Side-chain changes in an antibody Fv against a Sphingomonas DUF4160 protein

The target was a DUF4160 domain-containing protein from Sphingomonas, possibly a single domain of it. Its site was mainly a helical surface, with polar groups set among hydrophobic side chains.

Target sequence: MPTVIIIDGIRIEIYTDDHPPPHFHVKAGGMRAKFDISTGELLQGSLDKRSMRKVRQWMRFNGDLLMQVWISSRPR

Starting Fv: VH: DVQLVESGGGLVQPGGSRKLSCSASGFTISKYGMHWVRQAPEKGLEWVAYIWQGGGNKYYADTVKGRFTISRDDPKNTLFLQMTSLRSEDTAMYYCVRQTFYSDGSVSYFWGQGTTLTVSS VL: DIVMTQATSSVPVTPGESVSISCRSSKSLRVNERLNILYWFLQRPGQSPQLLIYRASNRASGVPDRFSGSGSGTAFTLTISRLEAEDVGVYYCMQSLQPPYTFGAGTKLELK

In silico complex, binder last:
């Protein structure tokens, strides 16, 4: 069951038991991207410029939240 | 041994400036986010500021925005809090805090001993 | 800003009893079915704070099992079973859902 966060119509997903490094998925306007939580680097995919700016701005304030969700989403 | 040692406190007049330092040993701060948290005499804890690993993103409590700047010097293993336009309500013990998220899901907050800042005329 | 409320400022206690400390938030701290970004710290007299509970219900390393956390959303409880004299001090809840991060005002446990 992924954790889903919606920001201004942009869908952020963190999947259970996903492979390292810690990352999150973004869906916006039919486009998909994957970002490293720790560095903010785009790992895969692309987004339009507006969505990219929104995601990068949001993650500046929410990196700790994203990491908390990632480490808590590991199966036991 | 992991240590965080704050320094730079003392007595300052209202309107003055002061730079607090936090020296780390036993680990490298470059791998961690770092916080400043303060506690006024006989009062509770107040989060002050946070700086990301690498120093790019900084966040501040509303009570200190525009007056305080958090920074880090990773080669020197030192965290700083530059304070300006100091007020009597800034009087507090200031703690340097390391936050760590481990891959096994556990969390650690490691606190220094604190340094006391007194803002008084 | 998310306001954290600990309605009780002081609780006189006796070793051996069970004690509960409440914390409420002005906004839900729940991120998913199991995840609440709520922390508990203890500050013993003359000492720096130490982490007791992370994400509402998980004990930090080295914390005795007499400490337990519960709750979800906007209401949280720290419970100490079979309280020991060393458990006196001030207990703070903190939210780390979003900046600015905020603490409750604290609940002091002190011996009767």
């Amino acid at each position: 069951m992924p954790t889903v966060i919606i920001i201004d119509g942009i869908r952020i997903e963190i999947y259970t038991d996903d492979h390292p490094p810690p990352h999150f998925h973004v869906k916006a306007g039919g486009m998909r991207a994957k970002f490293d939580i720790s560095t903010g680097e785009l790992l895969q995919g692309s987004l339009d410029k507006r969505s990219m700016r929104k995601v990068r701005q949001w993650m500046r304030f929410n990196g700790d939240l994203l990491m908390q969700v990632w480490i808590s989403s590991r199966p036991r | 041994d992991v240590q965080l040692v704050e320094s730079g406190g003392g007595l300052v007049q209202p309107g003055g400036s002061r730079k607090l330092s936090c020296s780390a040993s036993g680990f490298t701060i470059s791998k961690y986010g770092m916080h400043w948290v303060r506690q006024a005499p006989e009062k509770g804890l107040e989060w002050v500021a946070y700086i990301w690993q690498g120093g790019g993103n900084k966040y501040y409590a509303d009570t200190v925005k525009g007056r305080f700047t958090i920074s880090r010097d990773d080669p020197k293993n030192t965290l700083f809090l530059q304070m300006t336009s100091l007020r009597s309500e800034d009087t507090a013990m200031y703690y340097c805090v390391r936050q760590t998220f481990y891959s096994d899901g556990s969390v650690s907050y490691f606190w220094g001993q604190g340094t006391t800042l007194t803002v008084s005329s | 800003d998310i306001v954290m409320t600990q309605a009780t400022s002081s609780v006189p206690v006796t070793p051996g009893e069970s004690v509960s400390i409440s914390c409420r938030s002005s906004k839900s701290l729940r991120v998913n079915e199991r995840l609440n970004i709520l922390y508990w710290f203890l500050q013993r007299p003359g000492q720096s704070p130490q982490l007791l509970i992370y994400r509402a219900s998980n004990r930090a390393s080295g914390v005795p099992d007499r400490f337990s956390g519960s709750g979800s959303g906007t209401a949280f409880t720290l419970t100490i079973s079979r309280l020991e004299a060393e458990d006196v001090g001030v207990y703070y809840c903190m939210q780390s859902l979003q900046p600015p991060y905020t603490f409750g005002a604290g609940t002091k446990l002190e011996l009767k």

Numbering is sequential along each chain. Binder residues are marked HC (heavy chain) or LC (light chain), and unmarked residues belong to the target. All structures and binding outcomes were computational estimates, and none was measured.

The starting Fv lay across the stretch from Met59 to Ser72 and also reached Thr3. HC Tyr50, HC Gln99 and LC Tyr101 hydrogen-bonded to Asp64, and LC Tyr39 to Gln68. Each candidate was built on the running best and compared with it.

(1) The first candidate combined HC Y59R, HC G105H, LC L97V and LC P99K. HC Tyr59 had hydrogen-bonded to the Arg60 backbone and rested on Phe61, while LC Leu97 lay against Leu65. HC Gly105 only grazed Ile71, as LC Pro99 did Phe61. Predicted affinity decreased. The histidine bonded to the backbone of Ile71, Arg74 and Pro75, and the lysine bonded to the Phe61 backbone and formed a salt bridge with Asp64. However, the arginine lacked the Arg60 bond, the valine scarcely reached Leu65, and HC Tyr50 left Asp64. These losses may have outweighed the gains.

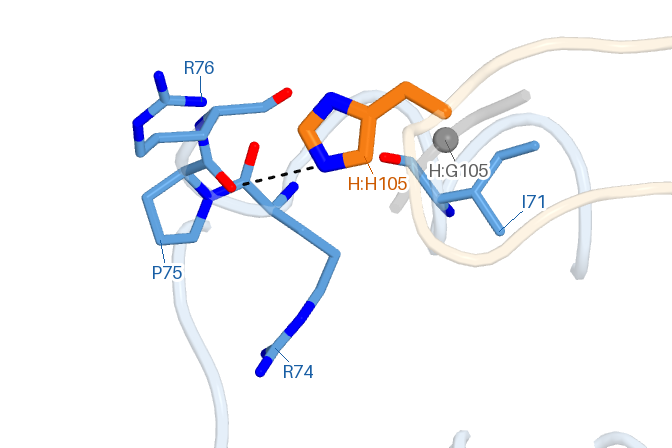
HC G105H beside target Ile71, Arg74, Pro75 and Arg76, with the old side chain gray, the new one orange and target residues blue. The close-ups each come from a single predicted structure, whose polar contacts are dashed; some don't hold up in repeat predictions, and the text doesn't count them.

(2) HC Y59F removed the hydroxyl from the tyrosine bonded to Arg60, and HC V107F enlarged a residue at the fringe of Ile71. Predicted affinity was essentially unchanged, and the starting design stayed. HC Phe59 packed against Arg60 and Phe61, while HC Phe107 remained peripheral. LC Val31 gained contact with Leu65, perhaps offsetting the withdrawal of HC Tyr50 and HC Phe101 from Asp64.

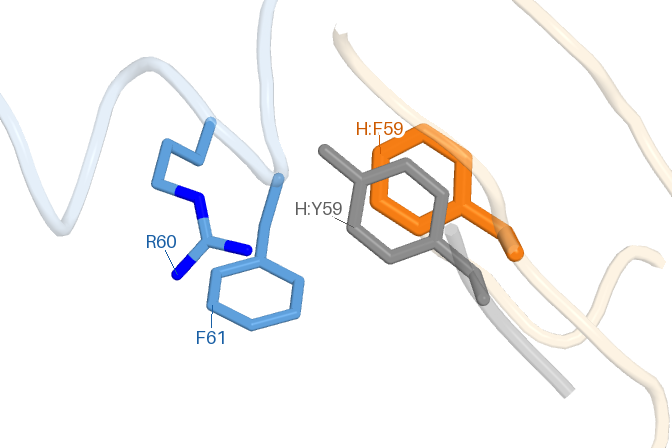
HC Y59F with target Arg60 and Phe61.

(3) HC Y50F and LC Y101R replaced two hydrogen-bond partners of Asp64. With them came LC V31I, in light contact with Thr3, Leu65 and Val69, and LC L35V, where leucine touched Val69. The candidate was a much poorer predicted binder and could not be placed reliably on the target. Removing two hydroxyls from one carboxylate was a plausible cause, though no change was isolated.

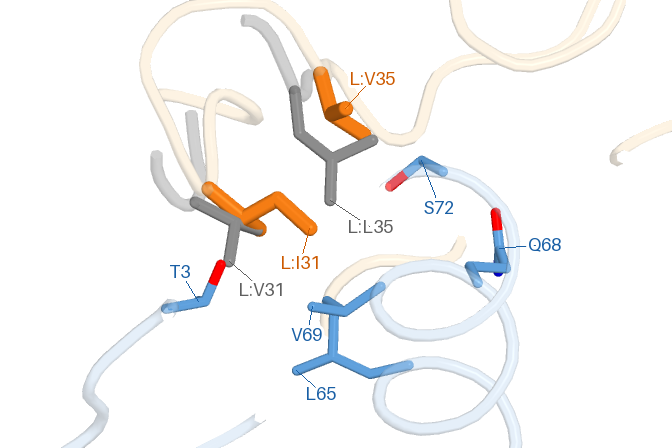
LC V31I and LC L35V near target Thr3, Leu65, Gln68, Val69 and Ser72.

(4) LC Y101F alone deleted the hydroxyl bonded to Asp64. Predicted affinity fell sharply, and no dependable complex emerged. Because the ring was retained, the result suggested that the hydrogen bond itself mattered. A carboxylate shielded from water generally needs well-placed donors in compensation.

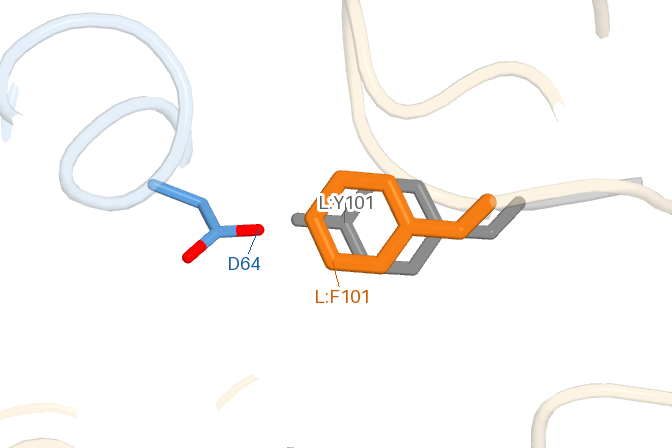
LC Y101F with target Asp64.

(5) HC G105A added a methyl group to the CDR-H3 glycine that brushed Ile71. The predicted effect was strongly negative, leaving the binding orientation uncertain. The contacts did not explain this. Glycine may have favored a particular loop shape, but the larger histidine had been accommodated in candidate 1, so simple crowding seemed unlikely.

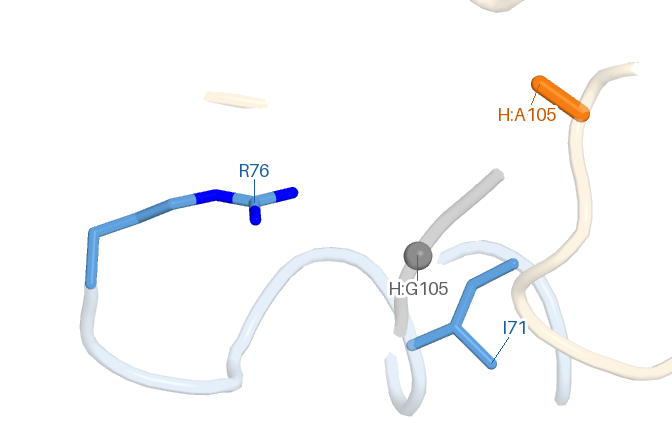
HC G105A, laid onto the earlier design's pose, near target Ile71 and Arg76.

(6) HC F101Y added a hydroxyl to the ring lying against Asp64, Met67, Gln68 and Ile71. Predicted affinity increased, and this became the running best. The tyrosine kept all of that packing and hydrogen-bonded to Asp64 and Gln68, while LC Ser96 gained a bond to Gln68. Tyrosine probably suited this mixed patch because its ring covered nonpolar surface while its tip satisfied polar groups.

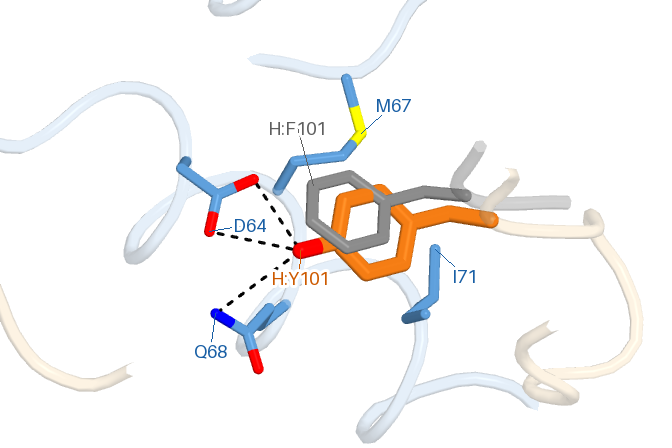
HC F101Y among target Asp64, Met67, Gln68 and Ile71.

(7) LC I37M exchanged a branched side chain, seated on Leu65 and Gln68, for a linear one. The candidate was a poorer predicted binder. Methionine touched the same residues, so the contacts offered no explanation, although its flexibility may have made it costlier to hold in place.

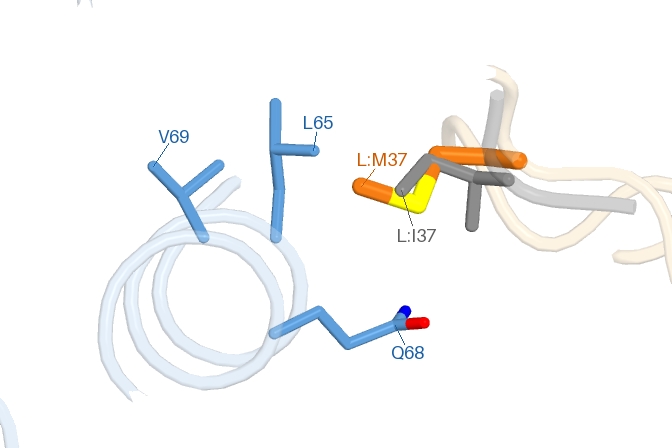
LC I37M near target Leu65, Gln68 and Val69.

(8) HC Y101W enlarged the ring that bonded to Asp64 and Gln68 and covered Met67 and Ile71. Predicted affinity was much lower. Tryptophan preserved the packing but made neither hydrogen bond. Since phenylalanine had also lacked them, the size of the drop suggested that the bulkier indole fitted poorly too.

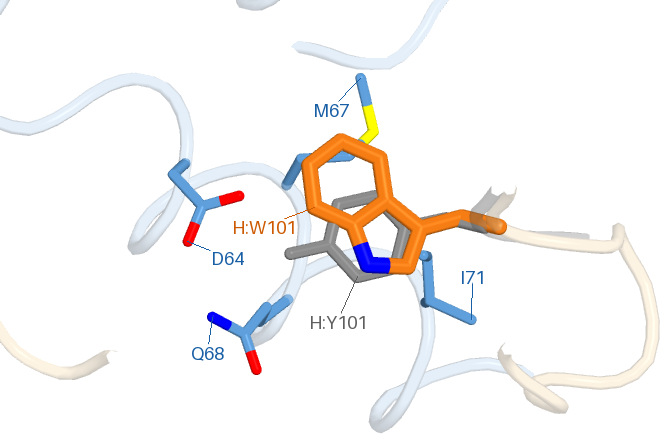
HC Y101W among target Asp64, Met67, Gln68 and Ile71.

(9) LC Y39E put an acid in place of the tyrosine bonded to Gln68. By the model, this Fv was far less likely to bind, and its placement was unresolved. The shorter glutamate may have failed to reach Gln68, while bringing negative charge toward a site already containing Asp64.

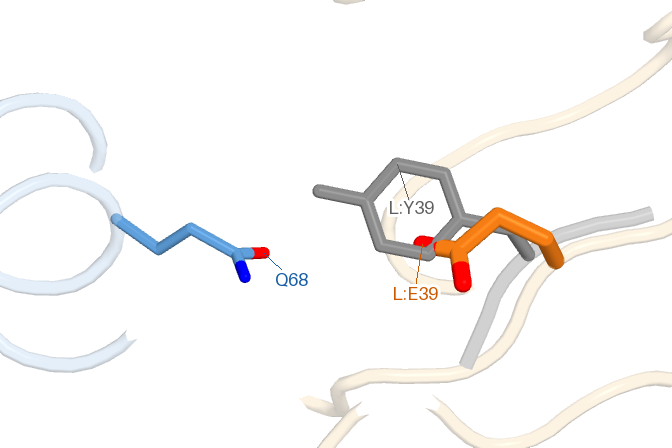
LC Y39E with target Gln68.

(10) HC Y102G removed a side chain that skimmed Ile71, and LC L35F enlarged one resting on Val69 and Ser72. The predicted effect was large and negative, with no trustworthy structure for the complex. Glycine could have loosened CDR-H3, or phenylalanine could have crowded the helix, but the two effects were inseparable.

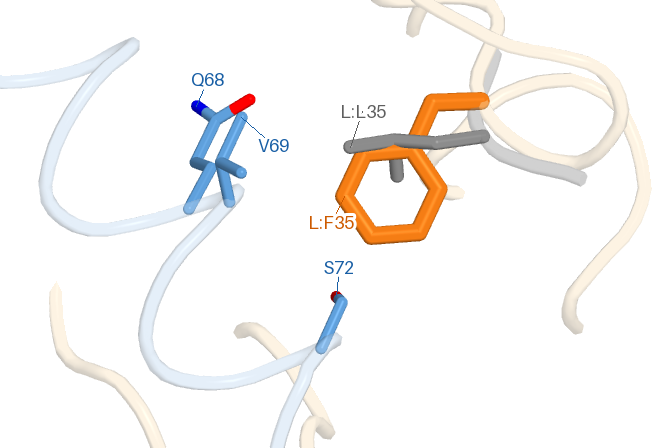
LC L35F near target Gln68, Val69 and Ser72.

(11) This candidate carried HC G33M, HC N57S, HC V107T and LC I37L. HC Gly33 had no persistent target contact, HC Asn57 leaned on Arg60, HC Val107 grazed Ile71, and LC Ile37 touched Leu65 and Gln68. It was a better predicted binder, and all four changes were carried forward. The methionine packed against Asp64 and the serine bonded to the Arg60 backbone, whereas the threonine made no lasting contact and the leucine kept only Gln68. HC Trp52 gained packing on Asp64 and a bond to the Ser38 backbone. Together, the gains apparently outweighed the loss of HC Tyr101's Gln68 bond and Asp64 packing, and of LC Leu97's contact with Leu65.

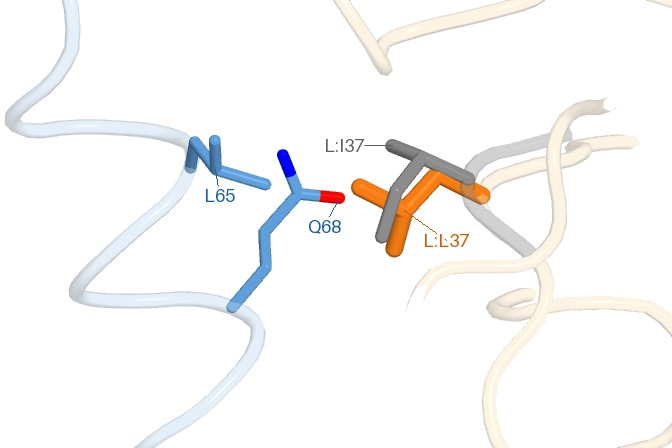
LC I37L with target Leu65 and Gln68.

(12) LC L35Y and LC R55V altered residues that both touched Ser72, the leucine also meeting Val69. LC S96H and LC Y101A replaced hydrogen-bond partners of Gln68 and Asp64, respectively. Predicted affinity decreased greatly. The Fv sat differently, with the new tyrosine on Leu65 and Val69, the histidine on Phe61 and bonded to Asn62, the alanine just reaching Phe61, and the valine out of contact. Given candidate 4, losing the LC Tyr101 hydroxyl probably contributed.

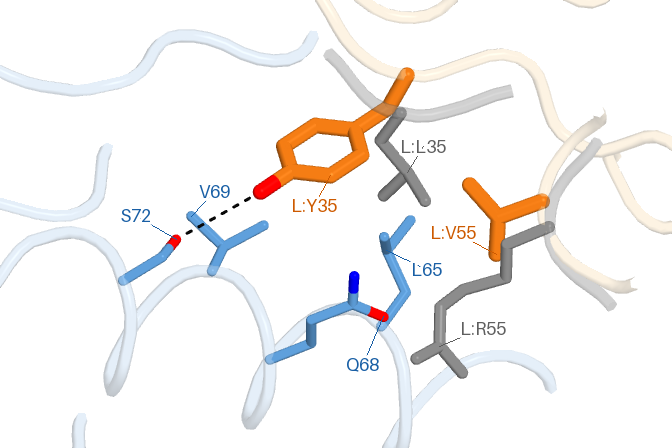
LC L35Y and LC R55V, with the old binder laid onto the new pose, near target Leu65, Gln68, Val69 and Ser72.

(13) HC Y102L replaced the ring at the edge of Ile71, and LC R30Q neutralized a residue with no regular target contact. Predicted affinity was higher, making this the running best. Neither new side chain gained a contact, so the effect was probably indirect. HC Tyr101 again packed on Asp64 and LC Arg55 bonded to Gln68, while LC Ser96 released Gln68 and LC Leu35 left Ser72.

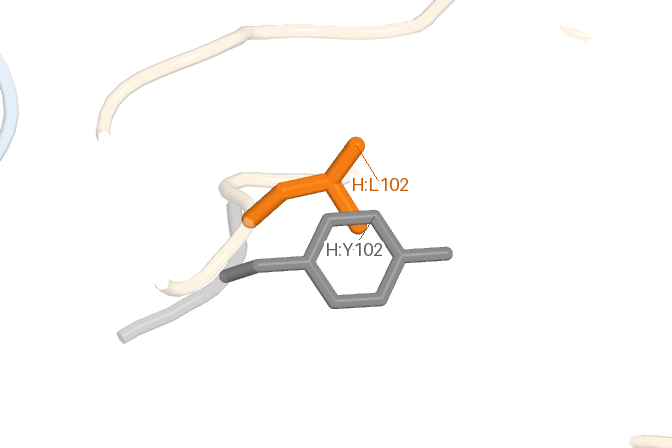
HC Y102L, with no target residue close enough to be drawn.

(14) HC S57N and HC Y101F restored two original residues. The serine had bonded to the Arg60 backbone and touched Arg60 and Phe61, and the tyrosine had bonded to Asp64. The predicted effect was negative. Asparagine bonded to Arg60 in a different way and lost Phe61, while phenylalanine kept its packing without the Asp64 bond. In light of candidate 6, the missing hydroxyl likely accounted for at least part of the decline.

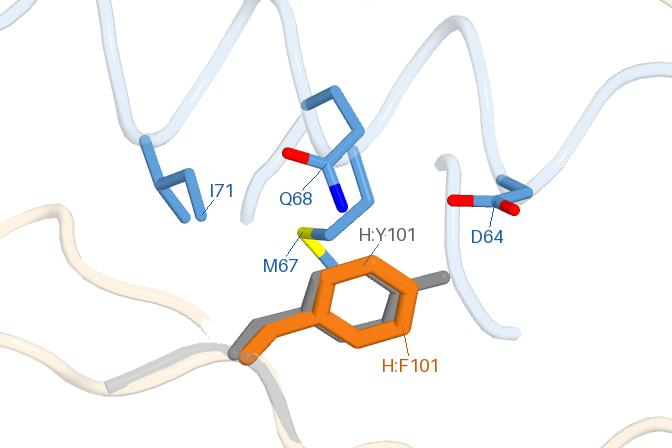
HC Y101F among target Asp64, Met67, Gln68 and Ile71.

(15) HC S57T added a methyl beside Arg60 and Phe61, and LC Y101G removed a side chain bonded to Asp64. The model judged binding much less likely and settled on no credible arrangement. As in every other replacement of LC Tyr101, its hydroxyl was gone, which could have sufficed whatever the threonine did.

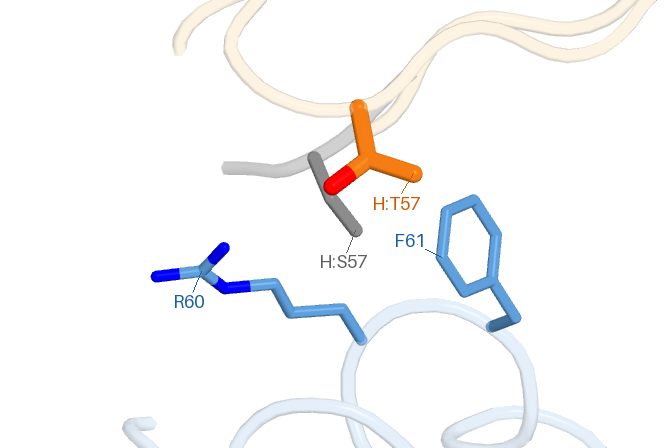
HC S57T with target Arg60 and Phe61.

Candidate 13 was the best overall, a far better predicted binder than the start, with a confidently modelled interface. It carried HC G33M, N57S, F101Y, Y102L and V107T, and LC R30Q and I37L.

Final Fv: VH: DVQLVESGGGLVQPGGSRKLSCSASGFTISKYMMHWVRQAPEKGLEWVAYIWQGGGSKYYADTVKGRFTISRDDPKNTLFLQMTSLRSEDTAMYYCVRQTYLSDGSTSYFWGQGTTLTVSS VL: DIVMTQATSSVPVTPGESVSISCRSSKSLQVNERLNLLYWFLQRPGQSPQLLIYRASNRASGVPDRFSGSGSGTAFTLTISRLEAEDVGVYYCMQSLQPPYTFGAGTKLELK

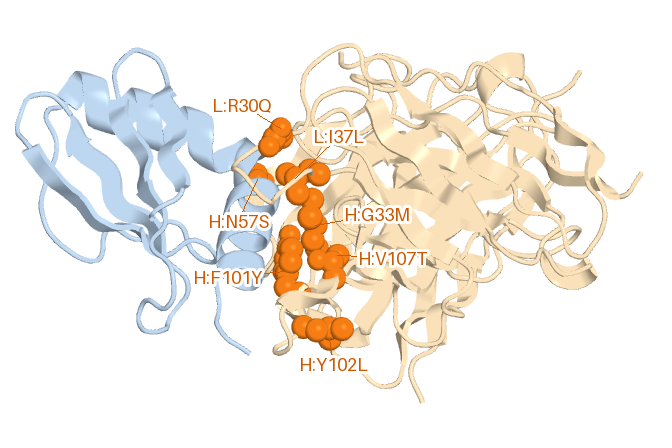
The whole final complex, with the target pale blue, the binder pale orange and side chains differing from the start as orange spheres.

The predictions favored neutral hydrogen-bond donors around Asp64, supplied by LC Tyr101, HC Tyr101 and HC Gln99. The evidence was clearest for the two tyrosines, and the HC ring also covered Met67 and Ile71. Gln68 was a second polar anchor, bonded in the final model to LC Tyr39, LC Arg55 and HC Thr107.

Around these anchors, HC Met33 and HC Trp52 packed on Asp64, HC Ser57 and HC Tyr59 covered Phe61, and LC Val31, LC Leu35 and LC Leu37 met Leu65, Val69 and Gln68 with branched aliphatic side chains. LC Asn32 bonded to Thr3. These preferences were less certain, since most were never tested singly.

The predictions disfavored removing either anchoring hydroxyl from Asp64, tryptophan at HC 101, glutamate at LC 39, methionine at LC 37 and alanine at HC 105. They favored keeping the hydrogen bonds to Asp64 and Gln68, with close nonpolar packing around them.